# Designing a minibinder against thioredoxin

The target is thioredoxin from Fomitopsidaceae.

Target sequence: MTPVFRQSRPQVRSFHSTLRRDEIIKQANAETFRKAISNKDRTVIVDFYADWCQPCKVLAPVLEKVVKNPEMKTSTGTPVDLVTVNADEEADLAAEFDVRALPTVMAFREGKPVGKFAGAFPEADVRAFVERV

Starting binder sequence: DRIERIVERSLEIFSYFGETGDEEKALEMMRELRKKNPLTIREKGYIGNKGYDYMKENGISLNFYIKVDQIVAQ

The predicted pose of the binder on its target:
Amino acid sequence: MTPVFRQSRPQVRSFHSTLRRDEIIKQANAETFRKAISNKDRTVIVDFYADWCQPCKVLAPVLEKVVKNPEMKTSTGTPVDLVTVNADEEADLAAEFDVRALPTVMAFREGKPVGKFAGAFPEADVRAFVERV
Amino acid sequence: DRIERIVERSLEIFSYFGETGDEEKALEMMRELRKKNPLTIREKGYIGNKGYDYMKENGISLNFYIKVDQIVAQ
């Protein structure tokens, strides 16, 4: 069966523009975190940090750069968002996810963790992490 | 105290790398230090902050610092 769409598909240019995710939610509280990670169509990268943590400050701009790349996709082809959580302000949330070092980065899909790393990483390794989750 | 001795040792490893360029040996020394010393979140952060300051003051590569931080965070 030849697909009906090959000759007359509507232009999807605005769809690509609105689907390019550079959604970054900084300093999320628990409610914002819960809403963000429940997304069925996107993978949410969560950065647990603290203000006194210098390695956290090394990682943060790398994570932003990776997430802002509109071509960034996971192993399942989902685009990514970034949420940052201050572990001192959200200690119960950090404890729930067994955060034992800062920074800790977790990837969530459909409300479930699908990947984790701790410590600062260079851009290439952060890209590799996102691509394999 | 205990954390200051761990910090002192970690900075000696940075100095060793700075003098010799032997990254593999320096990282192995760091892994051994980490293995011997259980650390809390704040202790890991304190060591990481001190390593950053040393790196900036002494021109140690950011790439080496990052690899050390990965070990400390384990």

All structures and binding effects described here are computed predictions, not experimental measurements.

## Tryptophan in place of Asn49

The binder's Asn49, on helix 3, hydrogen-bonds to the backbone of target Trp52 and Gln54 and rests against Gln54. With tryptophan here, the candidate comes out far behind the starting design in the prediction and has no reliable binding pose. A small amide can both donate and accept hydrogen bonds close to a backbone, which a bulky indole probably cannot reproduce.

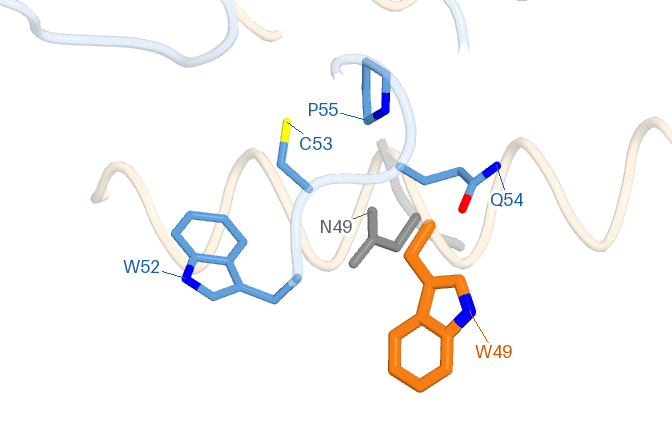
Tryptophan in place of binder Asn49 near target Trp52, Cys53, Gln54 and Pro55, with the old side chain gray, the new one orange and the target blue. Throughout, dashed lines are the polar contacts of just the one model drawn; some don't hold up in repeat predictions, and the text doesn't count them.

## Tyrosine in place of Lys44

Lys44, also on binder helix 3, hydrogen-bonds to the backbone of target Arg100 and lies against Ala101. Tyrosine is computed to be strongly unfavorable, leaving the binder's placement uncertain. Lysine's flexible chain may deliver its amine to a spot that a rigid ring cannot reach.

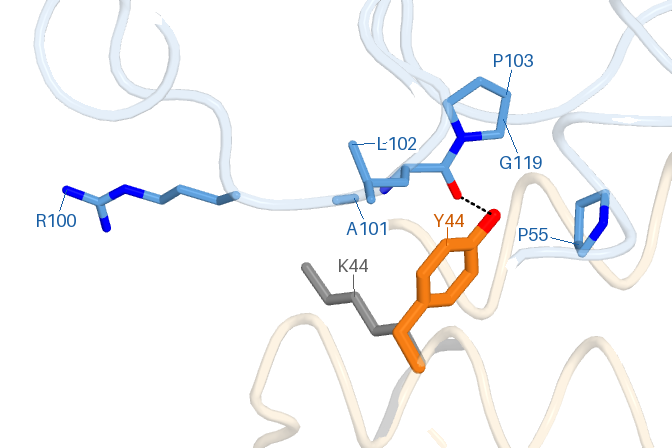
Tyrosine in place of binder Lys44, with target Arg100, Ala101 and Leu102 among the residues drawn.

## Methionine in place of Tyr65

Tyr65, on binder helix 4, only grazes target Pro55 and Val58. Methionine brings a large predicted loss, and no convincing complex emerges. Such light contacts hardly explain this, although the aromatic ring may help hold the binder's shape.

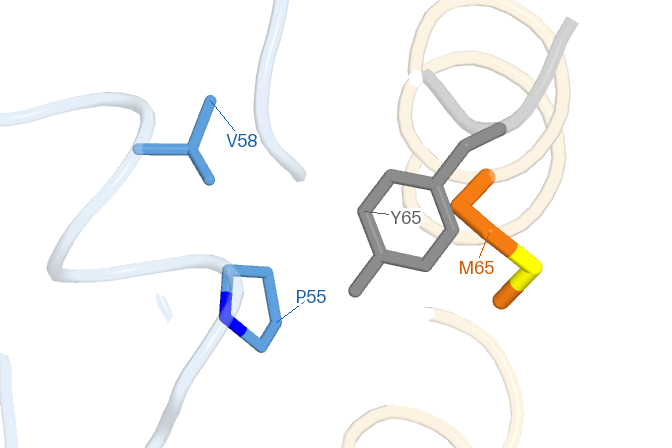
Methionine in place of binder Tyr65, beside target Pro55 and Val58.

## Lysine in place of Ile41, aspartate in place of Tyr52

On binder helix 3, Ile41 sits against target Arg100, Ala101 and Leu102, while Tyr52 covers target Gln54 and Val58. The pair of mutations is predicted to be highly deleterious, with no dependable pose. Both put a charge where a largely nonpolar side chain was packed, so either could be responsible.

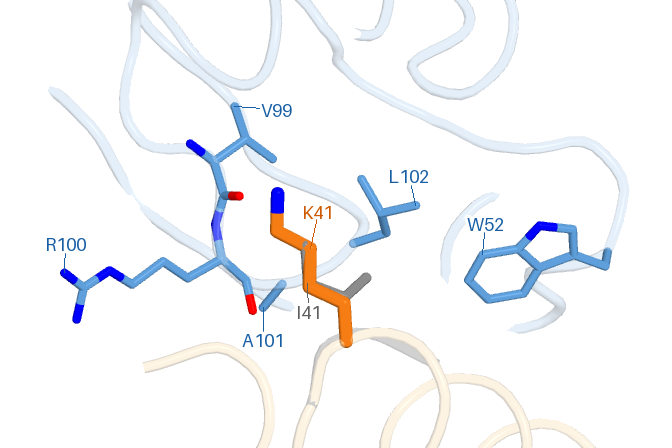
Lysine in place of binder Ile41, overlaid on the earlier pose near target Arg100, Ala101 and Leu102.

## Aspartate in place of Ile41

This candidate changes only binder Ile41, the side chain against target residues 100 to 102. Aspartate is expected to hurt greatly, and the binder finds no clear position. Despite the nearby target Arg100, the site probably calls for nonpolar packing, and burying a carboxylate means stripping away its water.

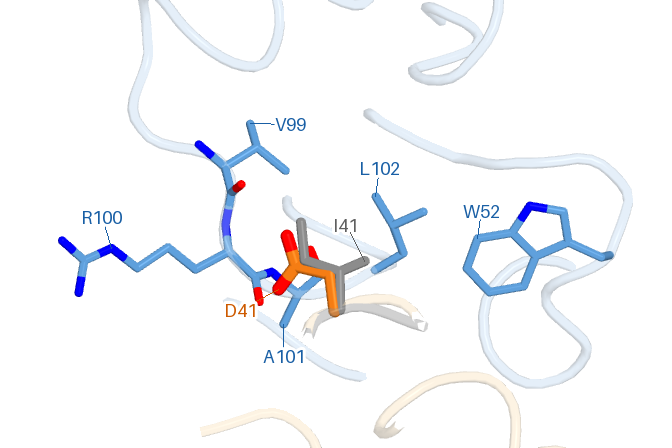
Aspartate in place of binder Ile41, overlaid on the earlier pose near target Arg100, Ala101 and Leu102.

## Isoleucine in place of Val68

Val68, on binder helix 4, makes no lasting contact with the target. Isoleucine comes out ahead in the prediction, and this candidate replaces the starting design as the running best. The new residue has no persistent target contact either, so the interface does not explain the gain. Its extra carbon may improve packing within the binder.

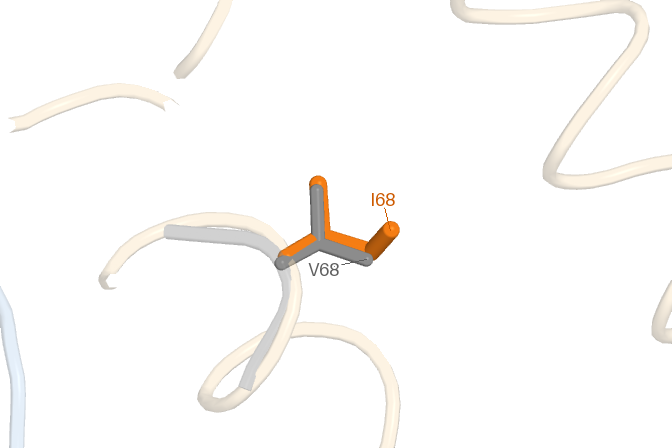
Isoleucine in place of binder Val68, with no target residue near enough to draw.

## Valine in place of Arg42

Arg42, on binder helix 3, lies against target Trp52 and forms a salt bridge with target Asp88. Valine produces a large predicted loss and an unresolved pose. Short and uncharged, it presumably can neither reach the aspartate nor cover the indole as arginine does.

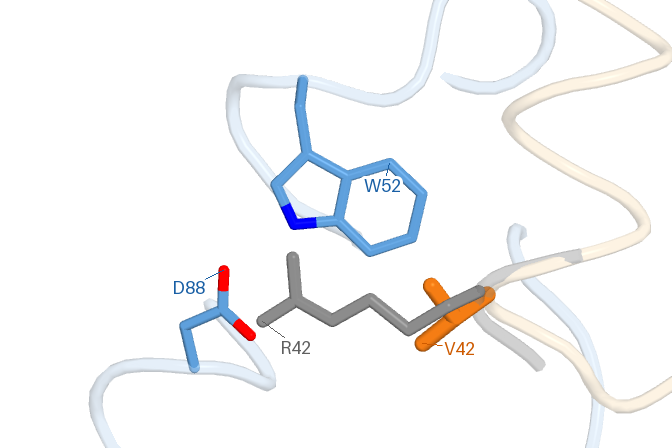
Valine in place of binder Arg42, overlaid on the earlier pose beside target Trp52 and Asp88.

## Valine in place of Ile41, leucine in place of Asn49

Binder Ile41 meets target residues 100 to 102, and binder Asn49 bonds to the backbone of target Trp52 and Gln54. The candidate falls far behind in the prediction, without a trustworthy pose. Leucine is close to asparagine in size, but its side chain cannot form hydrogen bonds, and valine may leave a gap. Their separate effects are unknown.

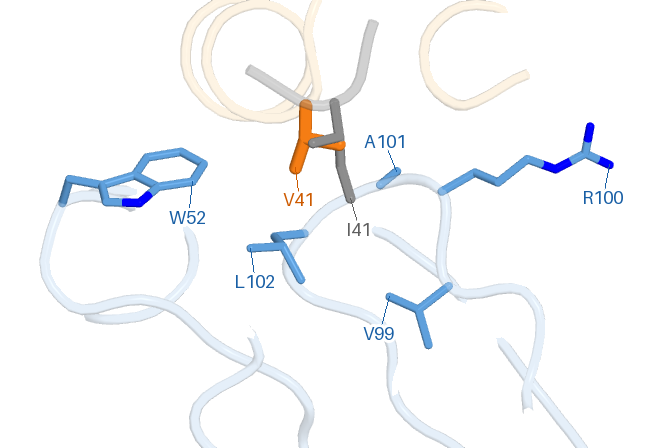
Valine in place of binder Ile41, near target Trp52 and residues 99 to 102.

## Tryptophan in place of Ile41

Here the binder's Ile41, which touches target Arg100, Ala101 and Leu102, gives way to a much larger side chain. The mutation is computed to be very unfavorable, and no binding mode stands out. Since both charged and bulky replacements fare poorly, the site seems to select for shape as well as nonpolar character.

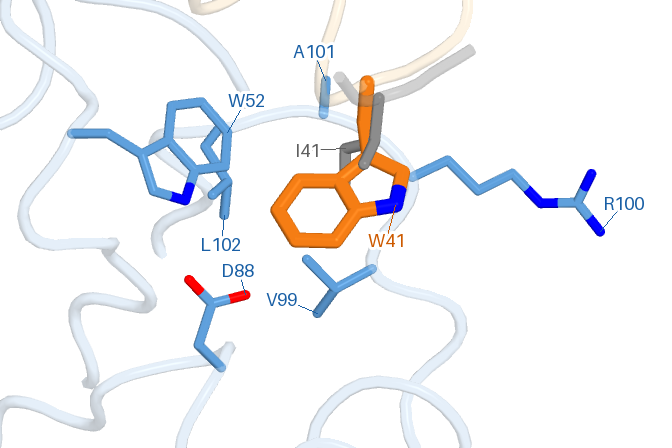
Tryptophan in place of binder Ile41, near target Trp52, Asp88 and residues 99 to 102.

## Aspartate in place of Tyr65

Binder Tyr65 brushes target Pro55 and Val58. Aspartate is predicted to be strongly deleterious, leaving the complex poorly defined. A charge probably suits these nonpolar neighbors badly, and like methionine, aspartate lacks the ring.

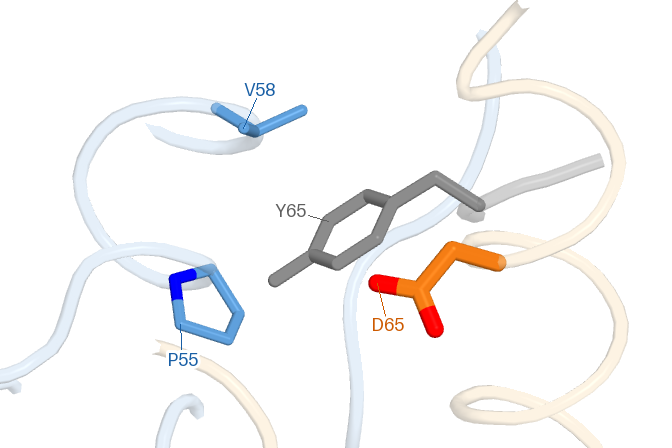
Aspartate in place of binder Tyr65, overlaid on the earlier pose beside target Pro55 and Val58.

## Tryptophan in place of Tyr65, tyrosine in place of Ile66

Next to the lightly engaged Tyr65, binder Ile66 packs against target Val58, Ala120 and Phe121. Together the mutations give a large predicted gain, and both join Ile68 in the running best. Trp65 now rests on target Pro55, Val58 and Ala120, while Tyr66 keeps the isoleucine's partners and adds Pro122. Broader rings likely cover this nonpolar surface more fully, although neither mutation can be credited alone.

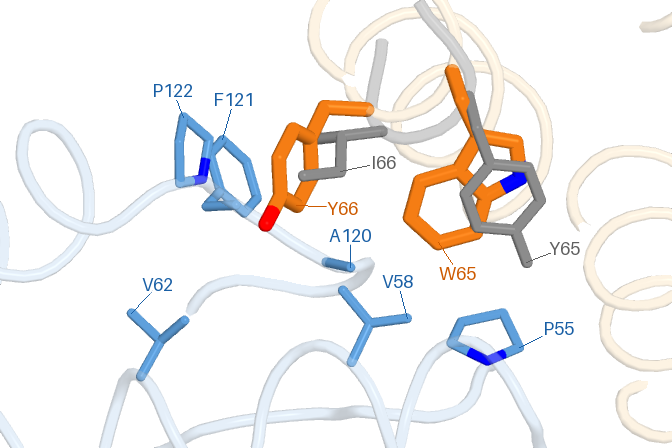
Tryptophan in place of binder Tyr65 and tyrosine in place of Ile66, with target Pro55, Val58, Val62 and residues 120 to 122.

## Asparagine in place of Ser15

Ser15, on binder helix 1, has no sustained contact with the target. Asparagine is predicted to be neutral, so the running best keeps serine. The new side chain does not engage the target either, and exchanging small polar residues here probably disturbs little.

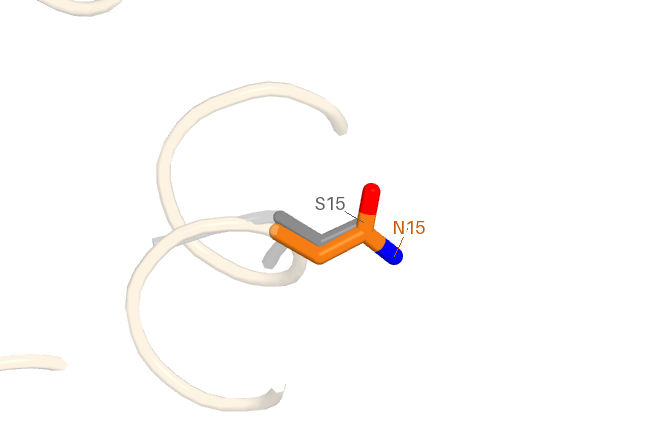
Asparagine in place of binder Ser15, with no target residue within drawing range.

## Methionine in place of Arg42, threonine in place of Tyr52

Binder Arg42 engages target Trp52 and Asp88, and binder Tyr52 lies over target Gln54 and Val58. This combination is expected to hurt severely and yields no credible pose. Methionine cannot form the salt bridge, and threonine offers much less surface than a ring. Either change, or both, may account for the loss.

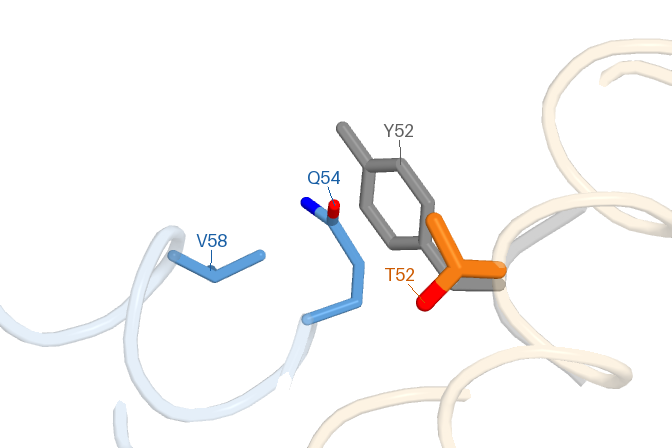
Threonine in place of binder Tyr52, overlaid on the earlier pose beside target Gln54 and Val58.

## Tryptophan in place of Lys44

Binder Lys44 bonds to the backbone of target Arg100 and touches Ala101. The tryptophan candidate comes out far behind in the prediction. Trp44 makes no consistent target contact, suggesting that added surface is no substitute for a well-placed hydrogen bond.

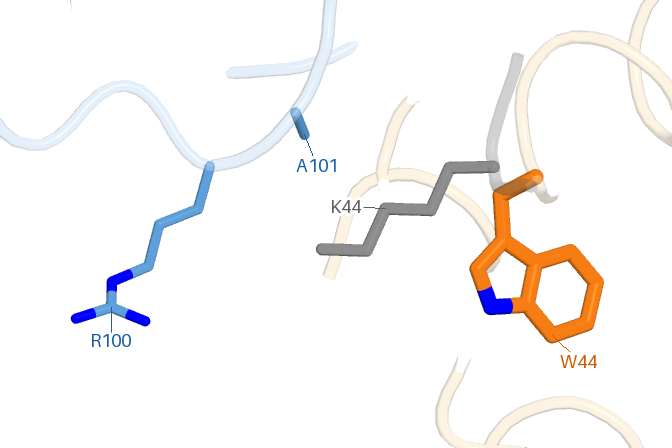
Tryptophan in place of binder Lys44, near target Arg100 and Ala101.

## Tryptophan in place of Tyr66, isoleucine in place of Gln70

On binder helix 4, Tyr66 contacts target Val58, Ala120, Phe121 and Pro122, while Gln70 bonds to the backbone of Ala120 and leans on Phe121. The result is a large predicted loss, with the binder's position in doubt. Tryptophan may be too big, and isoleucine gives up the hydrogen bond, but the two effects cannot be separated.

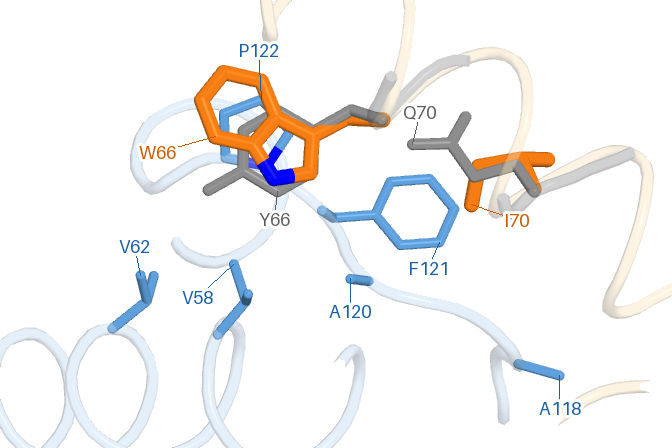
Tryptophan in place of binder Tyr66 and isoleucine in place of Gln70, overlaid on the earlier pose near target Val58 and residues 120 to 122.

## Tyrosine in place of Asp69

Asp69, on binder helix 4, touches target Pro55 and hydrogen-bonds to the backbone of target Ala120. Tyrosine is predicted to be beneficial and is carried into the running best. Tyr69 packs against target Pro55 and Gly119 and bonds to the backbone of Leu102 instead, while binder Ala73 loses its contact with target Ala118. The ring probably suits this uncharged surface better than a carboxylate, with its hydroxyl still offering a hydrogen bond.

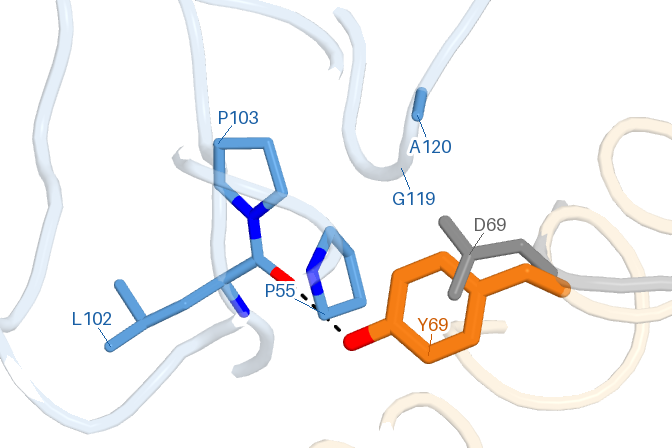
Tyrosine in place of binder Asp69, among target Pro55, Leu102, Pro103, Gly119 and Ala120.

## Tryptophan in place of Tyr52

The binder's Tyr52 rests on target Gln54 and Val58. Tryptophan comes out about level in the prediction, so tyrosine stays. The indole touches the same residues, which suggests that either ring covers this patch adequately.

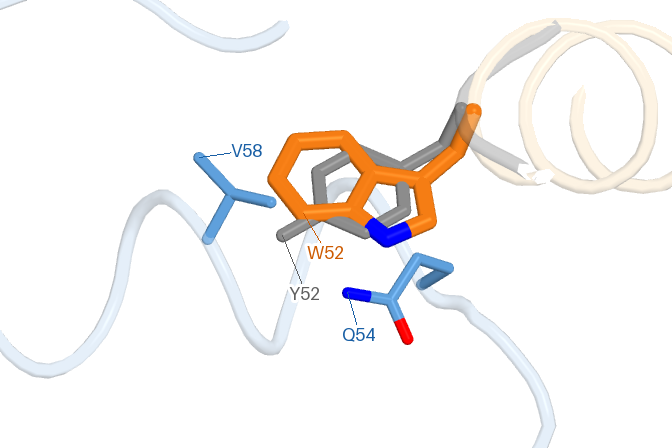
Tryptophan in place of binder Tyr52, beside target Gln54 and Val58.

## Valine in place of Lys44

Binder Lys44 reaches past its contact with target Ala101 to bond with the backbone of Arg100. Valine is computed to be highly unfavorable. It has no stable target contact, and although binder Ile41 and Tyr46 now pack against target Trp52, this does not appear to compensate. The lost hydrogen bond is a plausible cause, as with the aromatic replacements.

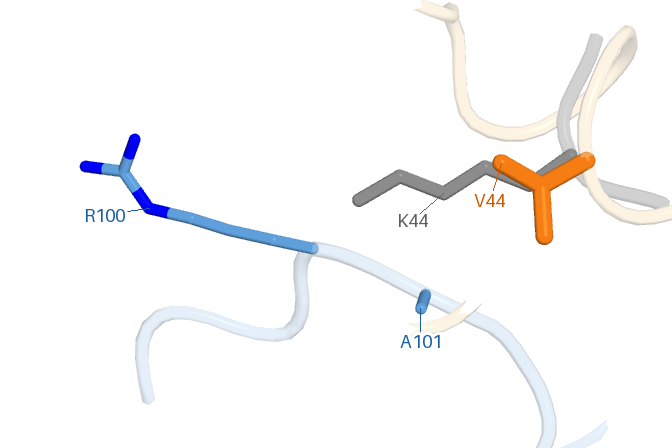
Valine in place of binder Lys44, near target Arg100 and Ala101.

## Tryptophan in place of Arg42

Binder Arg42 pairs with target Asp88 while lying on target Trp52. Tryptophan is expected to hurt greatly, and the pose becomes unreliable. An indole could in principle stack on another indole, but like valine and methionine it lacks the positive charge that seems to matter here.

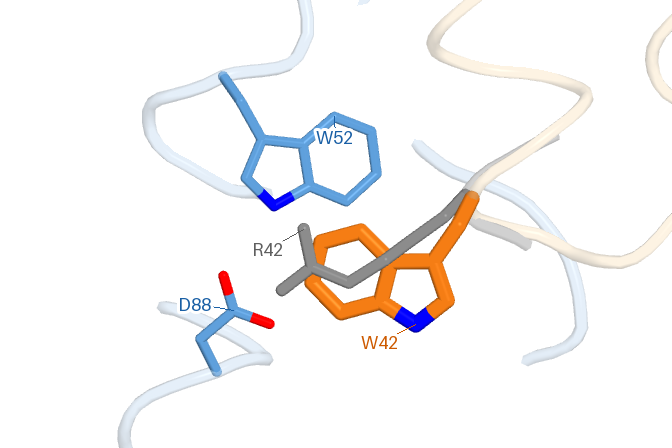
Tryptophan in place of binder Arg42, overlaid on the earlier pose beside target Trp52 and Asp88.

## The final design and what the target favors

The best design overall carries Trp65, Tyr66, Ile68 and Tyr69, all on helix 4. It comes out far ahead of the starting design in the prediction, with a confidently modelled interface.

Final binder sequence: DRIERIVERSLEIFSYFGETGDEEKALEMMRELRKKNPLTIREKGYIGNKGYDYMKENGISLNFWYKIYQIVAQ

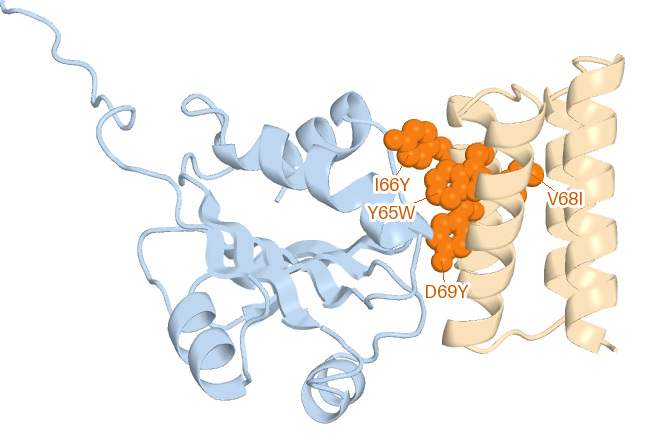
The final complex, with the target pale blue, the binder pale orange and the side chains that differ from the start as orange spheres.

On binder helix 3, the predictions favor keeping closely matched side chains: isoleucine at 41 against target residues 100 to 102, arginine at 42 for target Trp52 and Asp88, and lysine at 44 and asparagine at 49 for hydrogen bonds to the target backbone. Binder position 52 accepts tyrosine or tryptophan over target Gln54 and Val58.

On helix 4, they favor aromatic rings over the surface formed by target Pro55, Val58 and residues 119 to 122. These are the binder's Trp65 and Tyr66, assessed as a pair, and Tyr69, which also bonds to the backbone of target Leu102. Binder Gln70 retains a backbone hydrogen bond, though it is never varied alone, and Ile68 is expected to help indirectly.

The predictions argue against charge or extra bulk at binder position 41, against losing the ring at 65, and against trading the polar groups at 42, 44 and 49 for nonpolar or aromatic ones.